# Reading a minibinder's interface with a ketosteroid isomerase-like protein

The target, a ketosteroid isomerase-like protein from Sphingobacterium: MENQIENQIAEVLKGYALAINDAQTASIAAFYSEEGLFMPEGFKTLTKQDLSPEKSSNFLRKTDFKIEYTIEKIEVEENFAFVSATAKTSKKESATNDAVMKQTRDLFVLRKEEGSWKIYRYIFNNSTSHII

The starting binder, 94 residues long: GFSFLRGLSPREQRRRLRRILRRMLRMLLLVVLEDRGEENAEEEAEEEAEEAEDIDELAAAIRKAKKFVNPLIIALYLRAMGGPPEVVRYYFQN

Backbone model:
């Protein structure tokens, strides 16, 4: 039973990554609760309305932006799930000279809503950020 | 001043900062132009980014261009670019 719930949650994160990796920007907001918040490091907090699919962008396709999550832990409490993860992100900068790779620590809080798990809170920060 | 520029002459600091800002501007313009369906978006973005010659002109162009880019795309670009946090905070925070 618990393994089935954890698999459902892992599939949500996999689907979220696939939507980003396939540049399906129109589908990204649907992963979030109506009250969901995305809190990227170094930028303002984005609401579900900010993630609206009103416009699409070819930027992700052009730069071949990819994200891959590694789930470290899933903890489920009733209708909430807490997921600790790391992410590796990459993009092409120009003509294969610059494959930029970054790693972050990611926390998702998901809430089960009407039979499906939605992202309620998502925050990440860089694993190393020293600047001299 | 920005800490990642420490140790450089004032002229080198300005040159390095201009280069960073122009790269940021070029990417914003590329997003805008591709969303508009421009066939030569990459060339036009590069040409338009080169029109700004100093830091103040680059900053103004960035402020203008980012208004037309979806915030999610900006967040993903910043996540992928890994630009200096001080520069990102100063020019993209609002």
């Amino acid at each position: 039973m618990e393994n089935q719930i954890e698999n459902q949650i892992a599939e949500v994160l996999k689907g979220y990554a696939l939507a980003i990796n396939d540049a399906q920007t129109a589908s990204i907001a649907a992963f979030y609760s109506e009250e969901g918040l995305f809190m990227p490091e170094g930028f303002k907090t984005l609401t579900k309305q900010d993630l609206s699919p009103e416009k699409s962008s070819n930027f992700l396709r052009k730069t071949d932006f990819k994200i891959e999550y590694t789930i470290e832990k899933i903890e489920v409490e009733e209708n909430f799930a807490f997921v600790s993860a790391t992410a590796k992100t990459s993009k092409k900068e120009s003509a294969t000279n610059d494959a930029v790779m970054k790693q972050t620590r990611d926390l998702f809080v998901l809430r089960k809503e009407e039979g499906s798990w939605k992202i309620y809170r998502y925050i990440f920060n860089n694993s190393t950020s020293h600047i001299i | 001043g920005f800490s990642f520029l420490r140790g450089l002459s004032p002229r080198e600091q300005r040159r390095r900062l201009r280069r960073i800002l122009r790269r940021m501007l070029r990417m914003l313009l590329l997003v805008v132009l591709e969303d508009r369906g421009e066939e030569n978006a990459e060339e036009e973005a590069e040409e338009e980014a080169e029109e700004a010659e100093d830091i103040d002109e680059l900053a103004a162009a960035i402020r203008k261009a980012k208004k037309f880019v979806n915030p999610l795309i900006i967040a993903l670009y910043l996540r992928a670019m890994g630009g200096p946090p001080e520069v990102v905070r100063y020019y993209f925070q609002n």

The site combines the target's aromatic Phe43, Phe59 and Phe65 with polar residues such as Lys62, Thr104 and Asp106. The binder's helix 4 makes most of the starting contacts, while helix 1 lies against target Phe59 and Lys62.

All structures and outcomes here are computed rather than measured, so read each binding effect as a prediction. Each candidate mutates the current lead, the best binder so far, and is compared with it.

## Helix 1 and target Phe59

Is it true that Met27 to Phe with Asn70 to Arg would leave binding unaffected?

Result: No, predicted binding drops sharply. Met27 rests on target Phe59, and loop residue Asn70 grazes target Asp50 and Ser52. The candidate has no reliable modelled placement, and neither mutation can be blamed alone.

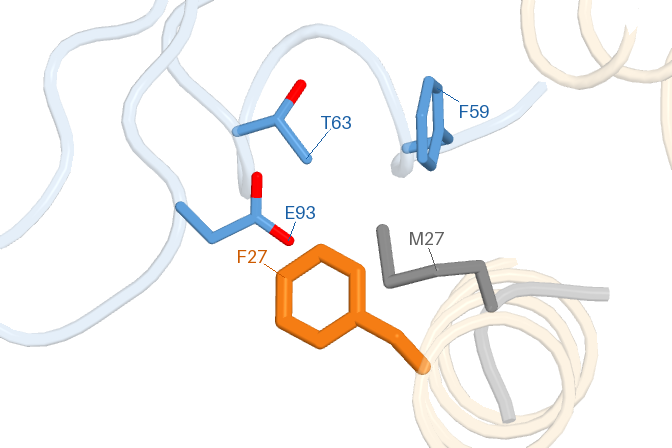
Met27 to Phe, overlaid on the earlier pose near target Phe59, Thr63 and Glu93, with the old side chain gray, the new orange and the target blue. Each close-up shows one of several predicted models, with close polar atoms joined by dashes; the description keeps to bonds found in a majority of the models.

Does Glu34 to Leu cost anything in binding?

Result: No, it brings a large predicted gain and becomes the current lead. Glu34 forms a salt bridge with target Lys62. Leucine instead packs against target Asn58, Phe59 and Lys62, with a backbone hydrogen bond to Asn58. Covering this partly greasy patch seems worth more than pairing charges.

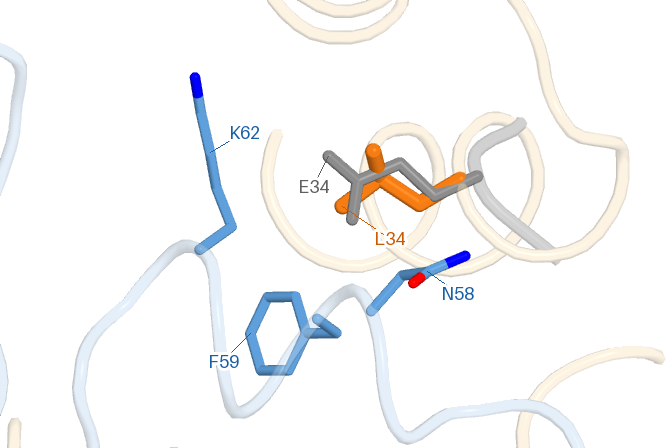
Glu34 to Leu beside target Asn58, Phe59 and Lys62.

## The end of helix 4

Would Arg79 to Lys be a step backward?

Result: Yes, modelled binding worsens. Both residues form a salt bridge with target Asp106 and hydrogen bonds to Thr104 and Tyr122. The cost may lie elsewhere, as binder Asn70 and Pro71 lose target Asp50.

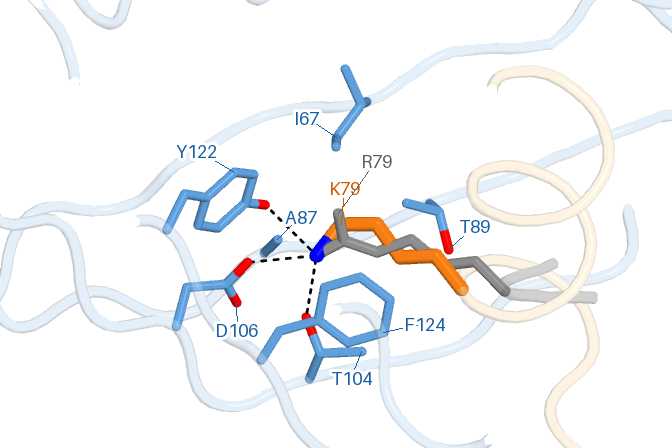
Arg79 to Lys among target Thr104, Asp106 and Tyr122.

What's the verdict on Met81 to Leu?

Result: Unfavourable, with much weaker predicted binding. Methionine touches target Lys91, Glu93 and Val100, while leucine keeps only Val100, probably for lack of reach.

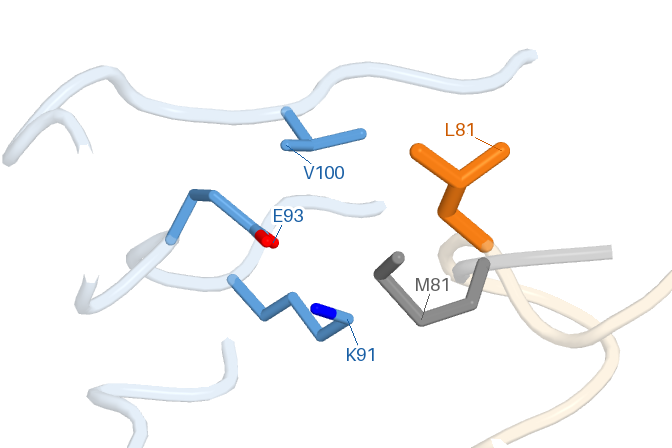
Met81 to Leu near target Lys91, Glu93 and Val100.

Is Gly83 to Ile harmful or helpful to the complex?

Result: Neither; the prediction is roughly neutral, and the current lead stays. Neither residue makes lasting target contact from this loop.

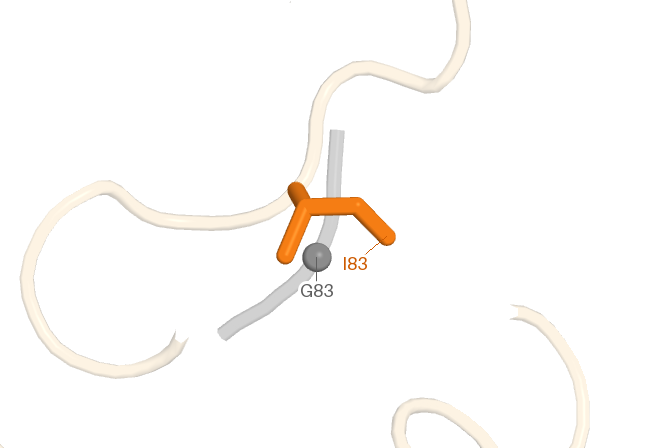
Gly83 to Ile, with no target residue close enough to show.

## Around target Ser56, Phe43 and Lys91

Is Asp35 to Ser expected to keep, gain or lose binding?

Result: It is expected to lose a great deal. On helix 1, Asp35 touches target Lys55 and hydrogen-bonds to Ser56. Its negative charge may suit that lysine, but the candidate's placement is too uncertain to tell.

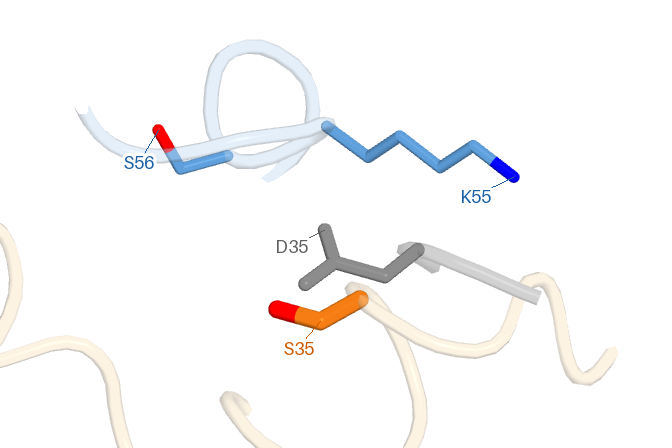
Asp35 to Ser beside target Lys55 and Ser56.

Is it true that Ile74 to Pro would leave binding unaffected?

Result: No, predicted binding falls steeply, with no dependable bound arrangement. Ile74 lies against target Phe43. Proline lacks the backbone hydrogen-bond donor a helix uses and may distort helix 4.

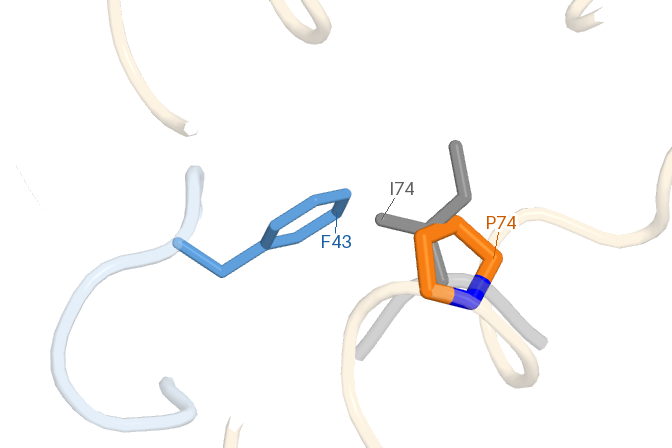
Ile74 to Pro beside target Phe43.

Does Ala75 to Trp with Met81 to Asn cost anything?

Result: Yes, much of the predicted binding, along with a trustworthy pose. Ala75 sits against target Pro40 and Phe43, where tryptophan may not fit, and asparagine may miss Met81's partners. The effects cannot be separated.

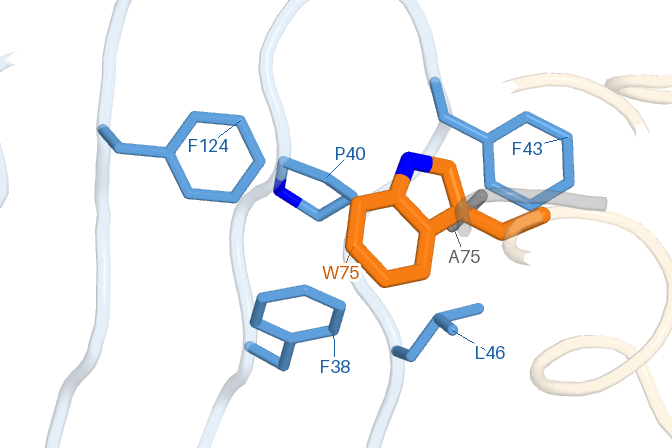
Ala75 to Trp near target Phe38, Pro40 and Phe43.

Would Ala80 to Leu with Gln93 to His be a step backward?

Result: Yes, computed binding worsens. Leucine keeps alanine's contacts with target Phe65 and Lys91, adding Thr89 and Ser90. On helix 5, histidine loses glutamine's hydrogen bond to the target Lys44 backbone and only brushes Phe43. Either mutation could be responsible.

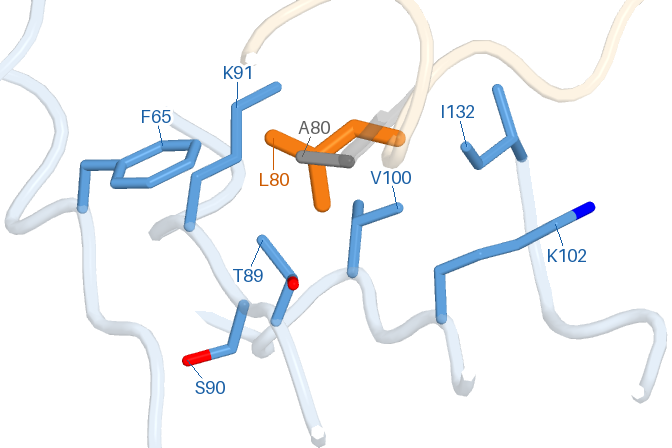
Ala80 to Leu among target Phe65, Thr89, Ser90 and Lys91.

## Target Asp106 and the Gly42 loop

What's the verdict on Arg79 to Lys with Gln93 to Asn?

Result: Favourable: predicted binding improves, and both mutations join the current lead. Lys79 keeps the salt bridge to target Asp106. Asn93 hydrogen-bonds to the target backbone at Gly42 as well as Lys44, glutamine's partner. Since Lys79 alone fares worse, the gain appears to come from Asn93.

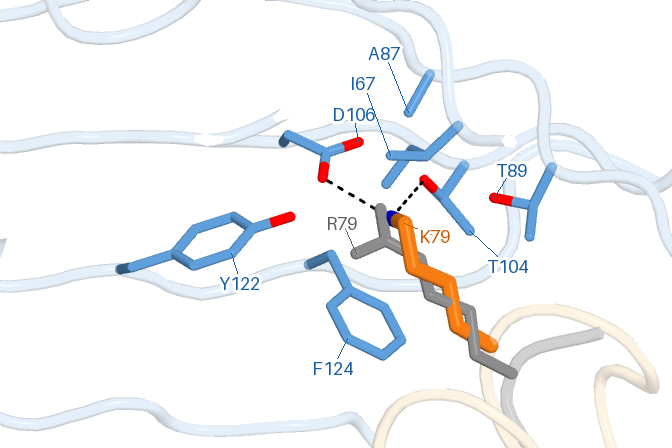
Arg79 to Lys near target Ile67, Thr104, Asp106 and Phe124.

Is Asn93 to His harmful or helpful?

Result: Very harmful to modelled binding. The hydrogen bonds to target Gly42 and Lys44 disappear, suggesting that the ring cannot meet this backbone as an amide does.

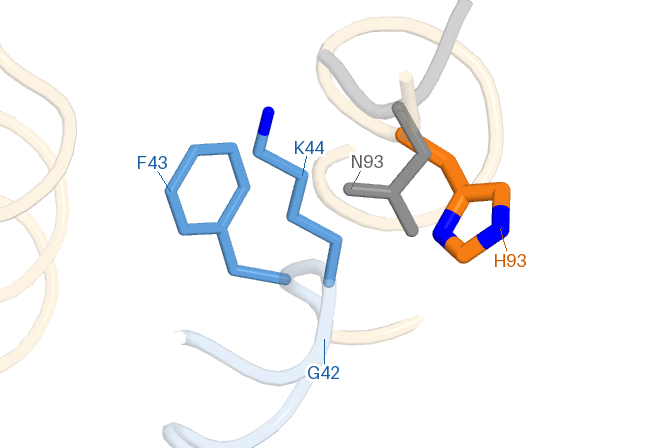
Asn93 to His beside target Gly42, Phe43 and Lys44.

## Along helix 4

Is Asn70 to Gln with Ala80 to Leu expected to keep, gain or lose binding?

Result: A heavy loss is expected. Asn70 touches target Pro53, and Ala80 meets target Phe65 and Lys91. Larger side chains may crowd these spots, but the candidate has no convincing pose and neither mutation is tested alone.

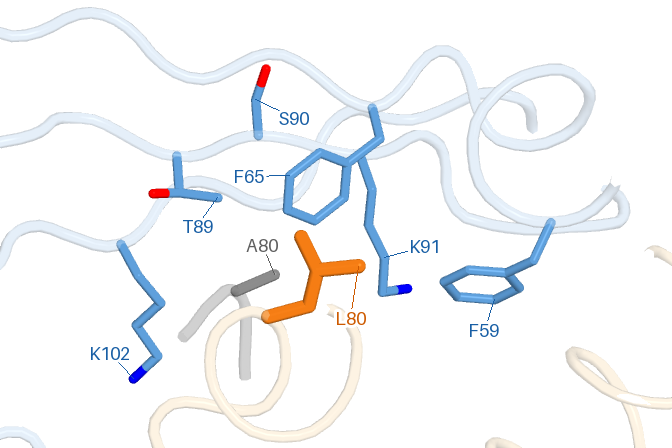
Ala80 to Leu, overlaid on the earlier pose near target Phe65 and Lys91.

Is it true that Leu72 to Phe would leave binding unaffected?

Result: Yes, predicted binding is essentially unchanged, and Leu72 stays. Phenylalanine keeps target Ile28 and Leu51 while exchanging Thr25 and Pro53 for Ile20 and Phe38, apparently an even trade.

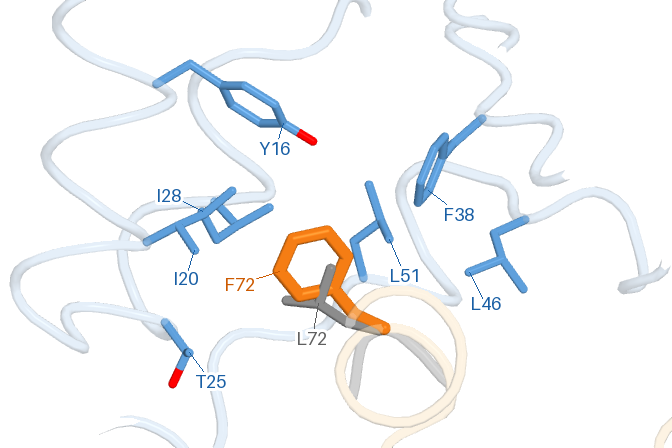
Leu72 to Phe among target Ile20, Ile28, Phe38 and Leu51.

Does Ala75 to Ile cost anything?

Result: Yes, the predicted loss is large. Both residues touch target Phe38, Pro40 and Phe43, but contacts shift elsewhere, with binder Leu30 losing target Phe59. The extra bulk probably nudges the binder out of position.

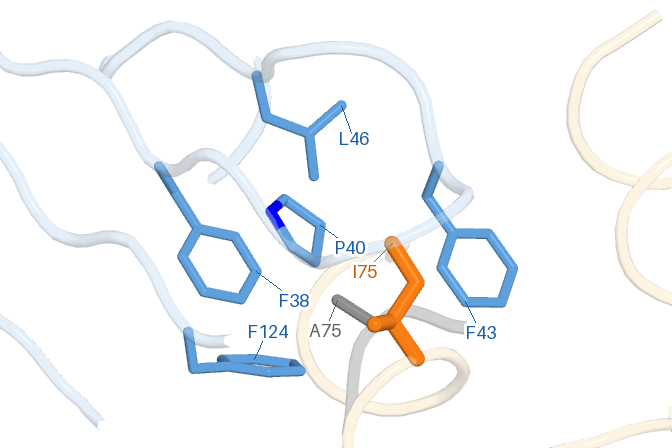
Ala75 to Ile against target Phe38, Pro40 and Phe43.

Would Tyr77 to Gly be a step backward?

Result: No, it is a predicted step forward and becomes the current lead. Tyrosine has no persistent target contact at this stage, and glycine only skims target Phe59, Phe65 and Lys91. Removing the ring may let the binder settle, since its Arg23 gains a salt bridge to target Glu93 and its Pro71 reaches target Lys44.

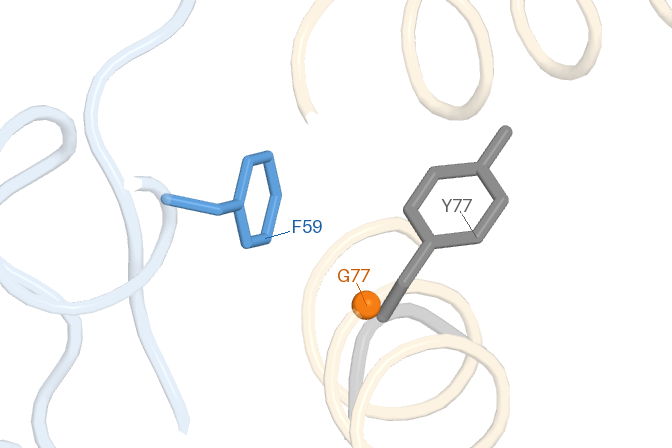
Tyr77 to Gly near target Phe59.

## Helix 2 at the rim

What's the verdict on Glu42 to Lys?

Result: Unfavourable, with far weaker computed binding. Glutamate grazes target Ser94 and Ala95, while lysine rests on Ser94, which explains little. The charge reversal may act indirectly, as binder Arg23 loses its salt bridge to target Glu93.

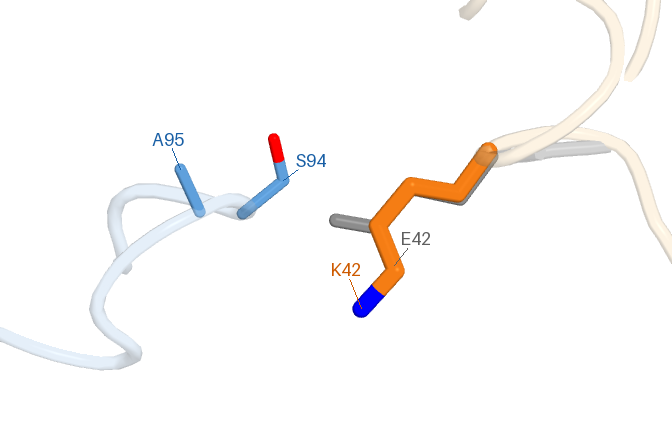
Glu42 to Lys near target Ser94 and Ala95.

## The pocket beside target Phe65

Is Leu76 to Met harmful or helpful?

Result: Harmful to predicted binding. From helix 4, leucine contacts target Ile20, Leu60 and Phe65. Methionine exchanges Leu60 for Phe38, and its flexible, unbranched chain may fill the space less snugly.

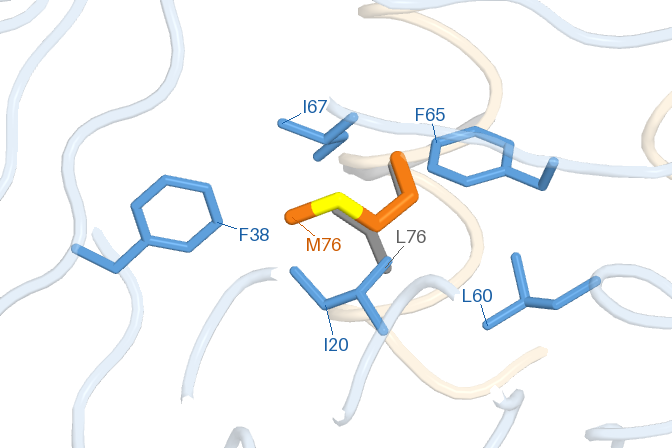
Leu76 to Met among target Ile20, Phe38, Leu60 and Phe65.

Is Leu76 to Ile expected to keep, gain or lose binding?

Result: It is expected to lose binding. Isoleucine keeps target Leu60 and Phe65 but misses Ile20. It matches leucine in size and branches closer to the backbone, so shape seems to matter here.

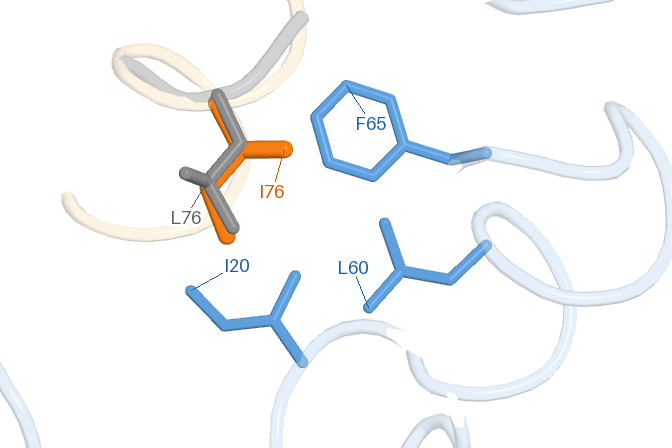
Leu76 to Ile among target Ile20, Leu60 and Phe65.

## The whole interface

The best design carries Glu34 to Leu, Tyr77 to Gly, Arg79 to Lys and Gln93 to Asn, and is predicted to bind far better than the start.

Its sequence: GFSFLRGLSPREQRRRLRRILRRMLRMLLLVVLLDRGEENAEEEAEEEAEEAEDIDELAAAIRKAKKFVNPLIIALGLKAMGGPPEVVRYYFNN

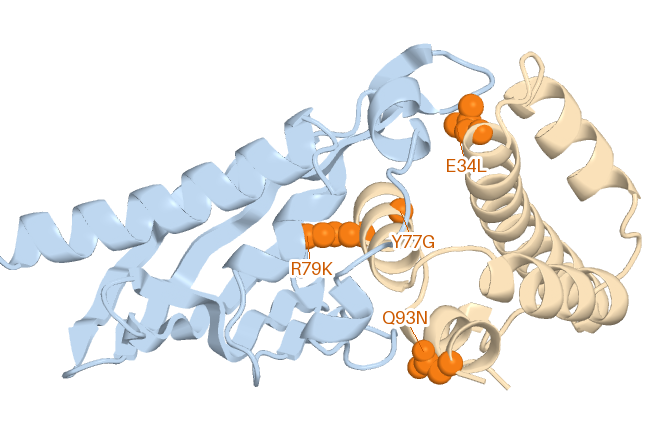
The final complex, with the target pale blue, the binder pale orange and side chains that differ from the start as orange spheres.

The predictions favor a hydrophobic face on helix 4 with closely matched shapes: alanine at 75 against target Pro40 and Phe43, leucine at 76 beside target Phe65, and either leucine or phenylalanine at 72. Glycine beats tyrosine at 77, and methionine beats leucine at 81. On helix 1, they favor leucine at 34, joining Met27, Leu30 and Val31 over target Phe59.

Around that core, the favored designs pair a positive residue at 79 with target Asp106, though lysine is no gain by itself, and offer a short amide at 93 to the backbone of target Gly42 and Lys44. They also keep the binder's acidic Asp35 and Glu42.

The predictions argue against proline at 74, bulk at 75 and histidine at 93. Larger residues at 27, 70 and 80 also look risky, although that evidence comes only from paired mutations.